User: Which surface of MftB, the mycofactocin binding protein from Microbacteriaceae, does this 86-residue minibinder cover?

Target: MSAPLPEDWIAATGLWPVHDDVANVVVPDHVLADPNLSLIAKGLFTLLVAEQGQPVNPFDDPYEDVADIQAAVDELVEAGLALRVVKP

Starting binder: ENLKLNLSKEEIEEIVEKMEITLEKVKGFSKKEKEKYVDPILTEMPIDIIAFRRSAKREKSPKIKKEKEELTQKLIDLYKEMRKLR

This is the structural model for those sequences.
Amino acid sequence: MSAPLPEDWIAATGLWPVHDDVANVVVPDHVLADPNLSLIAKGLFTLLVAEQGQPVNPFDDPYEDVADIQAAVDELVEAGLALRVVKP
Amino acid sequence: ENLKLNLSKEEIEEIVEKMEITLEKVKGFSKKEKEKYVDPILTEMPIDIIAFRRSAKREKSPKIKKEKEELTQKLIDLYKEMRKLR
């Protein structure tokens, strides 16, 4: 019996979308330097900012342990840096 | 911090090569030096991984896309090795 990967859909709060075809995204330095966020949470937040407010499933094609991804999601939601959203 | 998402294959190769050299250098550090230098590197590497994945996703050439994906996996492997030094 195989267990499916978790599925959750989240988006960063306070995104600054980039217009046109410019592929630069500004990530808030105070989040990246926050000692209360795990390294995985910081990376996940960066992914959310890079998606410019589009919902992200952090369990899609994971390269981190599932438990660590789940903890990172919880960290971001608790900190108000991410919101759980409806599956697109 | 600005994240550049339009990385060329050559830029990706340079980042991977620099990180390979950095990993080998950090392996030779004392315990205290490792603690000082590894955390900043581990904060930066997921950002690079995101940029690599997006560059590969946008790549229209199947050959170059595959090369970018292979380099991205190599960076992921390097990240996991660097994490072991923490």

Model: It covers an exposed strand, a helical face running from L39 to E51, and a loop carrying D61, Y63 and E64. The binder's first strand pairs with the target strand, its second helix lies across the helical face, and its second and third helices meet the loop. All structures and binding effects here are computed, not measured.

User: Call the best design so far the parent sequence, and compare each step with it. What happens to binding when the binder carries I49->M?

Model: Predicted binding deteriorates sharply. In the binder's second helix, I49 rests against target Y63. Methionine is longer and more flexible and may fit that ring poorly, though the variant has no reliable modelled structure to check.

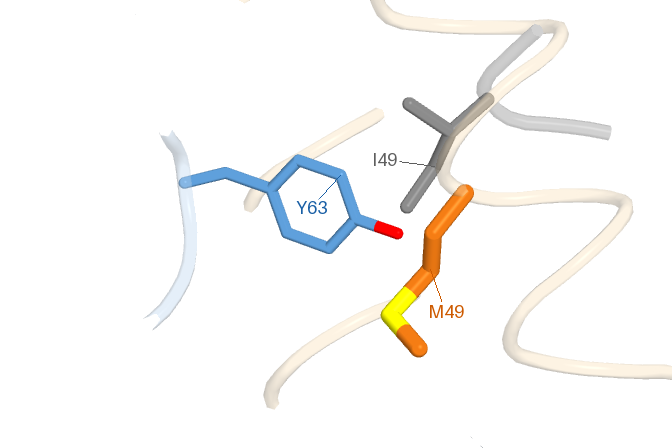
I49->M beside target Y63, with the old side chain gray, the new one orange and target residues blue. These views use one predicted model apiece and draw its polar contacts as dashes; the discussion ignores those that don't recur across predictions.

User: With R54->Y, is binding tightened or loosened?

Model: Loosened, by the look of the prediction. Binder R54, in the second helix, forms a salt bridge with target E51, touches A50 and hydrogen-bonds to its backbone. The variant's placement is uncertain, but a rigid aromatic ring may be awkward here.

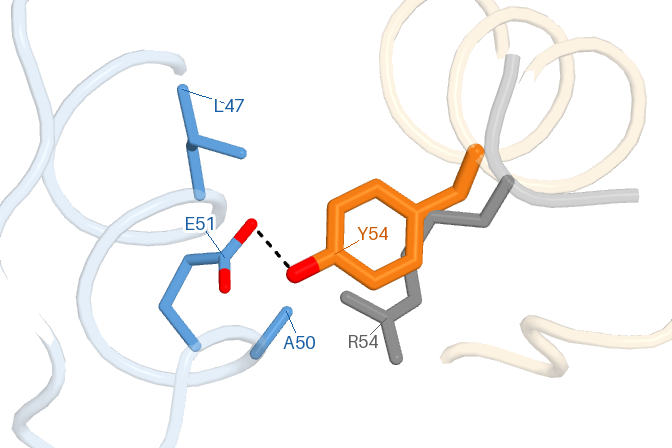
R54->Y near target L47, A50 and E51.

User: Would leaving N2->W/I47->D off a test panel mean missing a better binder?

Model: No, predicted binding declines steeply. Binder N2 only grazes the target strand, while I47, in the second helix, lies against target L32 and T46. No dependable complex emerges. Burying aspartate's charge is a plausible cause, but this step cannot separate the mutations.

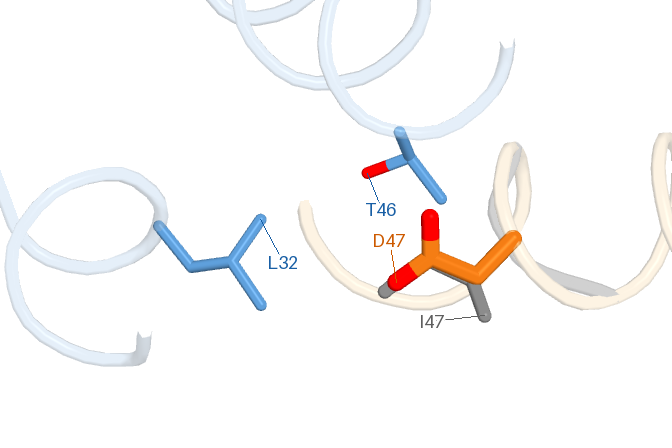
I47->D near target L32 and T46, with the variant overlaid on the parent's pose.

User: Is the I50->V variant a weaker or stronger partner?

Model: Stronger, the prediction suggests, so V50 enters the parent sequence. Midway along the second helix, binder I50 meets target G43, T46 and L47. Valine keeps the T46 and L47 contacts, and being a carbon smaller may let the helices settle together more comfortably.

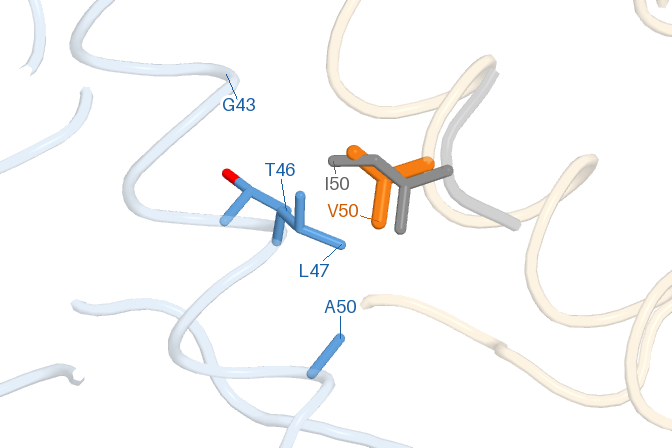
I50->V facing target G43, T46, L47 and A50.

User: Describe how the I47->Q variant binds compared with this parent sequence.

Model: It is expected to bind far more weakly. Isoleucine offers a nonpolar surface to target L32 and T46, whereas the glutamine variant cannot be placed with confidence. That patch seems to prefer hydrocarbon even over an uncharged polar group.

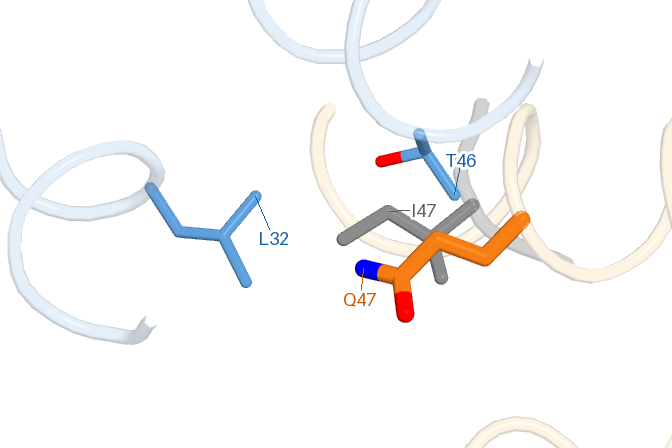
I47->Q beside target L32 and T46.

User: What happens to binding with R83->E?

Model: It probably deteriorates a great deal, as modelled. Binder R83, in the third helix, forms a salt bridge with target E64. The variant gives no trustworthy arrangement, but reversing the charge would presumably turn attraction into repulsion.

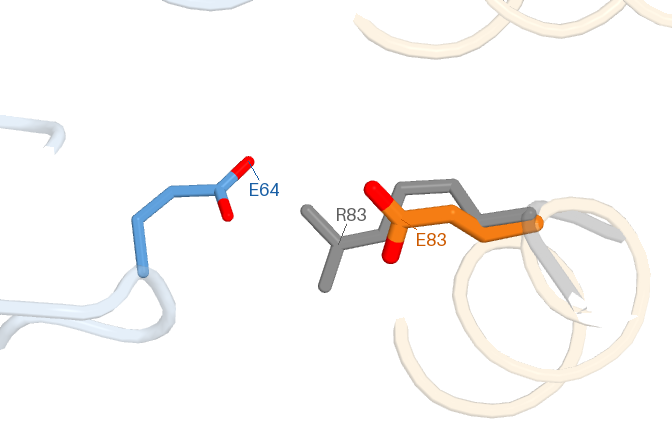
R83->E near target E64, with the variant overlaid on the parent's pose.

User: Does R53->D tighten or loosen binding?

Model: It loosens it greatly, by prediction. From the second helix, binder R53 pairs with target D61's charge, hydrogen-bonds to its backbone and leans on Y63. Aspartate's contacts are unresolved, but it is much shorter and would likely repel D61.

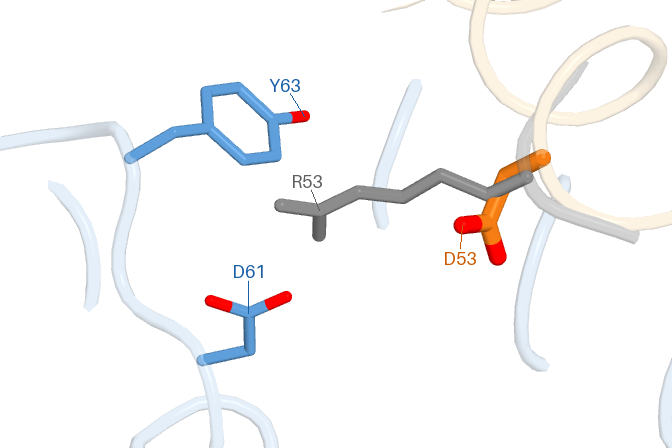
R53->D beside target D61 and Y63.

User: If I skip I76->E, do I miss a better binder?

Model: No, computed binding falls a long way. Binder I76, in the third helix, helps I49, R53 and Y79 surround target Y63. With glutamate no convincing complex forms, perhaps because a carboxylate is costly to shield from water against that ring.

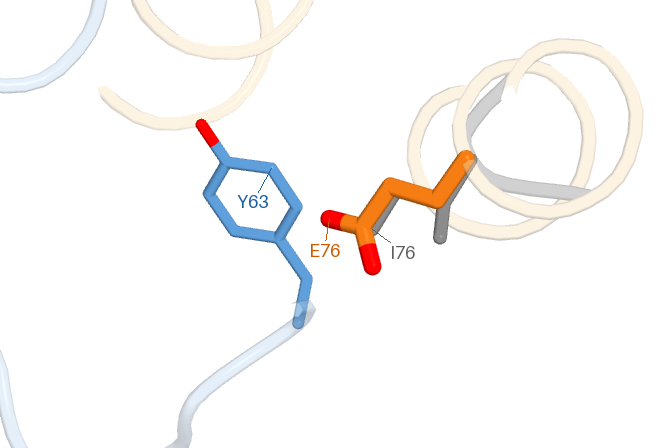
I76->E next to target Y63.

User: Does P46->Q make a weaker or stronger partner?

Model: A stronger one in the model, and it is carried forward. Binder P46, in the second helix, hardly reaches the target. Glutamine lies against target L39 and G43 and hydrogen-bonds to L39's backbone. Elsewhere, binder L3 gains contact with target A50 and binder Y79 with target E64, while binder I47 leaves target L32. Fuller packing or relief from proline's backbone constraints could explain the gain.

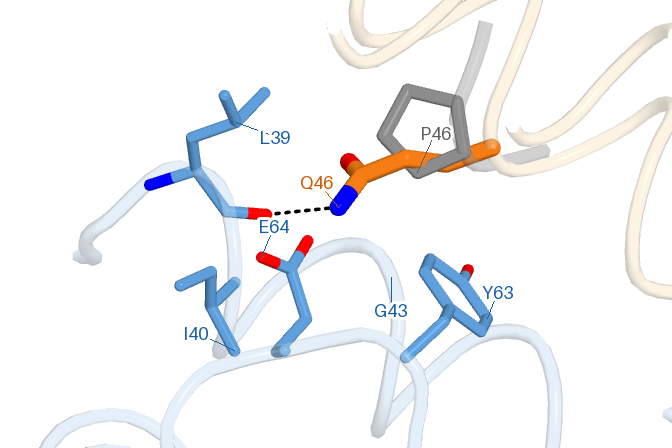
P46->Q among target L39, I40, G43, Y63 and E64.

User: How does R54->Q compare with the parent sequence?

Model: It is predicted to bind more tightly, and it is kept. Arginine's salt bridge to target E51 becomes a hydrogen bond, and glutamine also touches A50. Binder K57 now pairs with E51, binder R58 bonds to target V22's backbone, and binder I47 regains target L32, though binder L3 leaves A50. Unlike tyrosine, a slim amide may fit while giving its neighbours room.

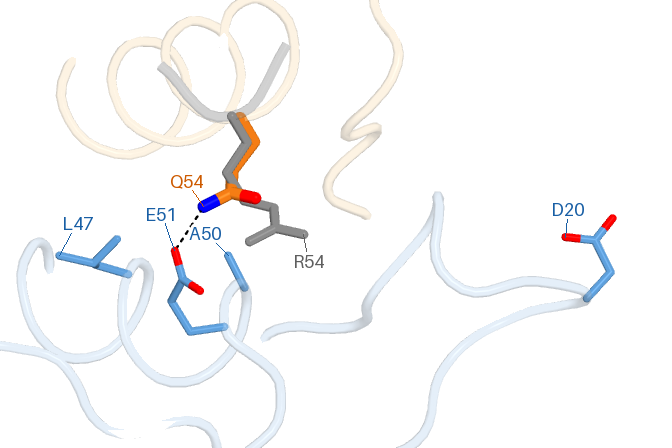
R54->Q near target D20, L47, A50 and E51.

User: What happens when the binder carries R53->H?

Model: Modelled binding deteriorates. Histidine gives up arginine's hold on target D61 and Y63 and merely brushes E51. Together with the aspartate result, this suggests the position needs reach and positive charge.

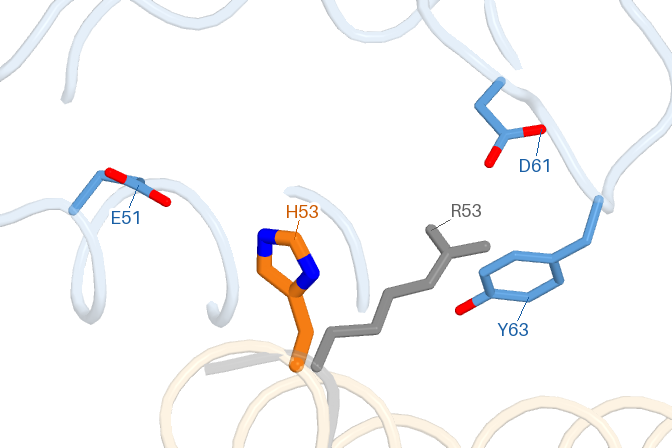
R53->H with target E51, D61 and Y63.

User: With T43->L, is binding tightened or loosened?

Model: Tightened, going by the prediction, so L43 joins the parent sequence. In the binder's second helix, threonine scarcely meets target L39 and K42, while leucine nestles against both. Its larger nonpolar side chain probably suits L39 and the hydrocarbon stem of K42.

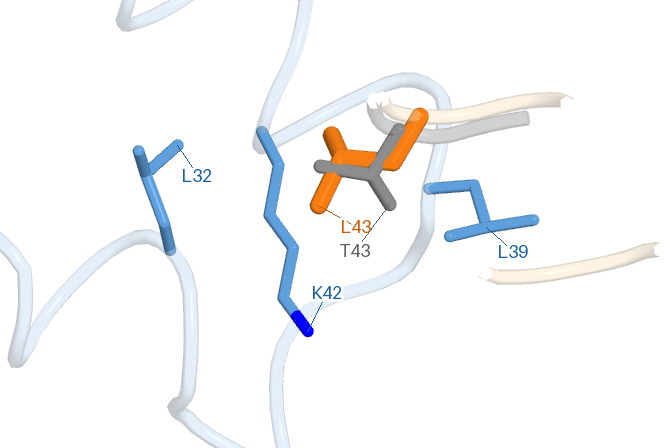
T43->L near target L32, L39 and K42.

User: Would omitting I49->Q cost me a better binder?

Model: No, expected binding drops heavily. Glutamine touches target Y63 as isoleucine does, and even adds a hydrogen bond to it. However, binder N2 loses its contacts with target N24, and binder Q46 its bond to target L39's backbone. Since methionine also fares badly, isoleucine's compact, branched shape may matter more than an added bond.

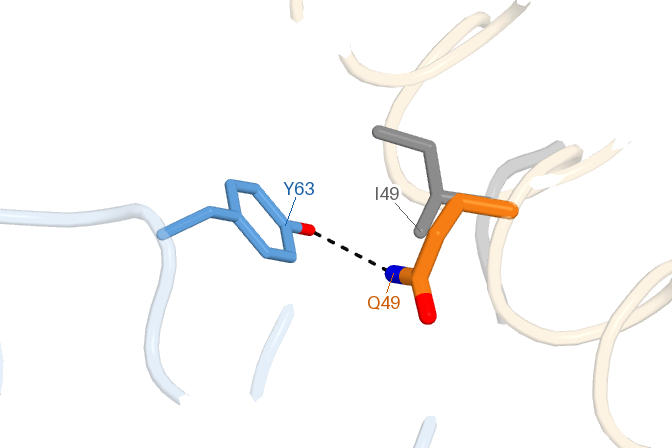
I49->Q against target Y63.

User: Is E1->S/D39->I a weaker or stronger partner?

Model: Stronger, as computed, and both mutations are retained. Binder S1 keeps the backbone bonds to target V27 and D29, gives up contact with L32 and adds a hydrogen bond to D29. It also removes a negative charge near that aspartate. Binder position 39, in the second helix, only skims target L39 before and after. Binder L3 gains target V27, and binder Q46 trades its bond to target L39 for one to E64. Serine offers the readier explanation, but neither mutation is tested alone.

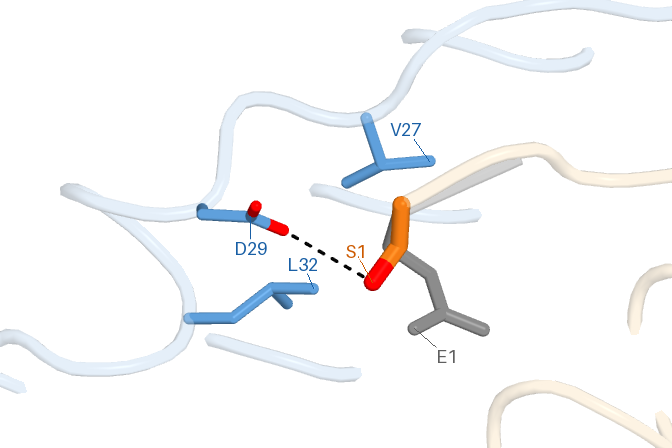
E1->S beside target V27, D29 and L32.

User: Describe how L3->A binds relative to the parent sequence.

Model: Much more weakly, the model indicates. On the binder's strand, alanine preserves the backbone hydrogen bond to target V25 but loses leucine's packing against V25 and V27. Binder S1 also loses a bond to target D29, and binder N2 its packing with target N24. Strand pairing apparently needs side-chain support.

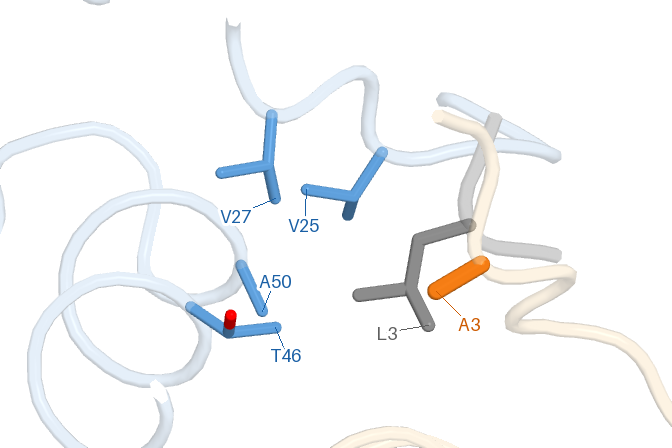
L3->A near target V25, V27, T46 and A50.

User: What does V50->T do to binding?

Model: Predicted binding stays about level, and V50 remains. Threonine has nearly valine's shape and likewise meets target T46 and L47, so size may count for more than polarity here. Binder L3 gains target A50, while binder Q46 loses its bonds to target G43 and E64, and binder I47 slips off target L32.

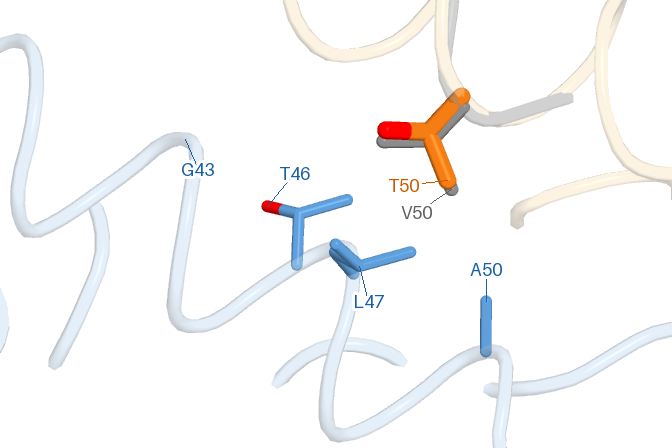
V50->T facing target G43, T46, L47 and A50.

User: Is binding tightened or loosened with L5->K/I76->L?

Model: Greatly loosened, according to the prediction. Binder L5, in a loop, pairs its backbone with target A23 and rests on A23 and V25, while binder I76 contacts target Y63. The variant has no reliable placement. Charge on a nonpolar patch, altered branching beside the ring, or both could be responsible.

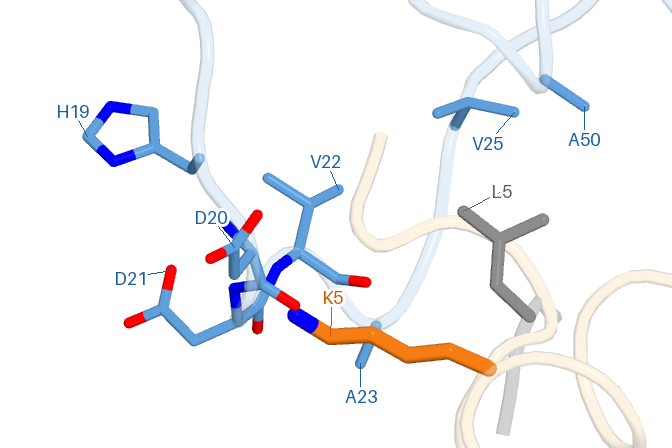
L5->K near target V22, A23, V25 and A50, with the variant overlaid on the parent's pose.

User: Would I miss a better binder by passing over K57->V?

Model: No, modelled binding declines severely. Binder K57, in the second helix, supplies the salt bridge to target E51. Short, uncharged valine cannot replace it, which may explain the result, although the variant's own contacts are uncertain.

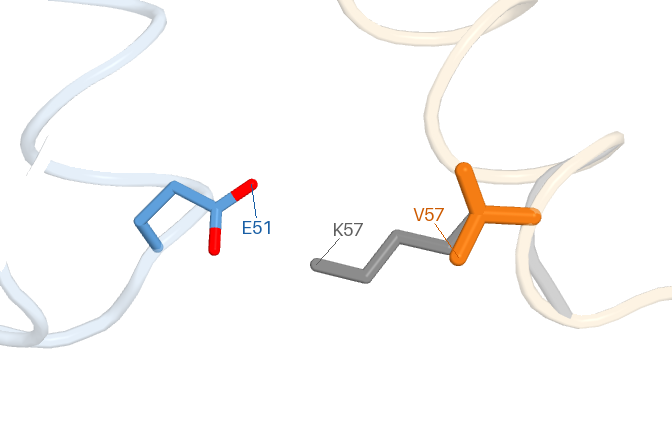
K57->V near target E51, with the variant overlaid on the parent's pose.

User: Is I12->M/Q46->V a weaker or stronger partner?

Model: Apparently neither in the model, so the parent sequence stands. Binder position 12, in the first helix, has no persistent target contact either way. Binder V46 still touches target L39 and G43 but lacks glutamine's hydrogen bonds. Binder L5 gains target A50, while binder N2 and L3 lose packing with target N24 and V27, respectively. Glutamine's bonds may therefore be dispensable, though the paired mutation clouds that inference.

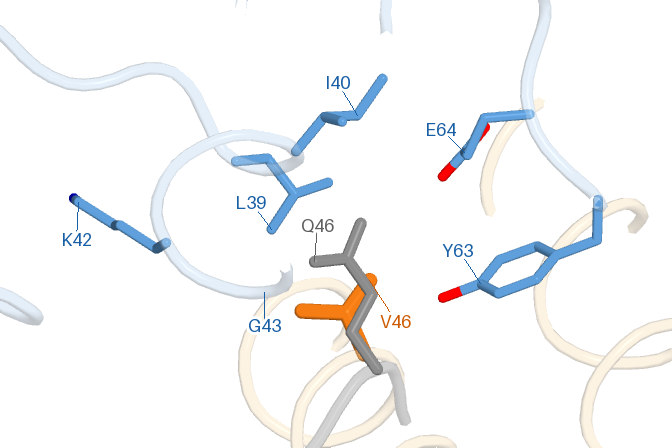
Q46->V among target L39, K42, G43, Y63 and E64.

User: Which design ranks best overall?

Model: The one carrying E1->S/D39->I/T43->L/P46->Q/I50->V/R54->Q, which is predicted to bind far better than the start.

Its sequence: SNLKLNLSKEEIEEIVEKMEITLEKVKGFSKKEKEKYVIPILLEMQIDIVAFRQSAKREKSPKIKKEKEELTQKLIDLYKEMRKLR

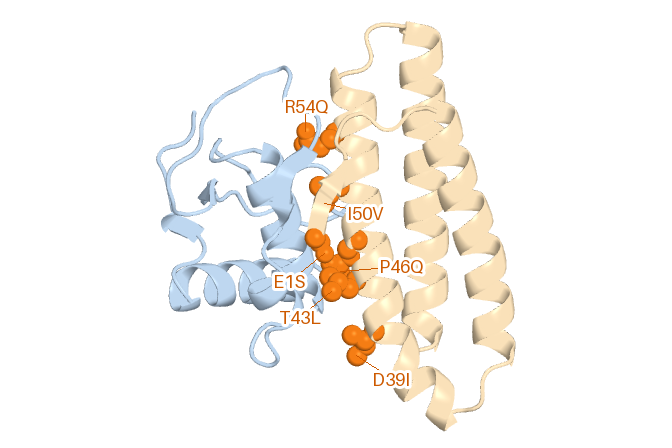
The whole final complex, with the target pale blue, the binder pale orange and side chains that differ from the start as orange spheres.

User: What does this target want from a binder?

Model: Along the target strand, the predictions favor backbone pairing through binder positions 1, 3 and 5, supported by leucine at 3. Serine at 1 and leucine at 5 also look suitable, though that evidence comes from paired mutations.

On the helical face, they favor nonpolar binder L43 and I47, a small branched residue at 50, and glutamine or perhaps valine over proline at 46. Binder Q54 and K57 together serve target E51. At the loop, they favor isoleucines at binder 49 and 76 against target Y63, with arginines at 53 and 83 meeting target D61 and E64.

They argue against acids facing that acidic loop, polar replacements at binder 47, 49 or 76, methionine at 49, tyrosine at 54, and trading the long side chains at 3, 53 or 57 for shorter ones.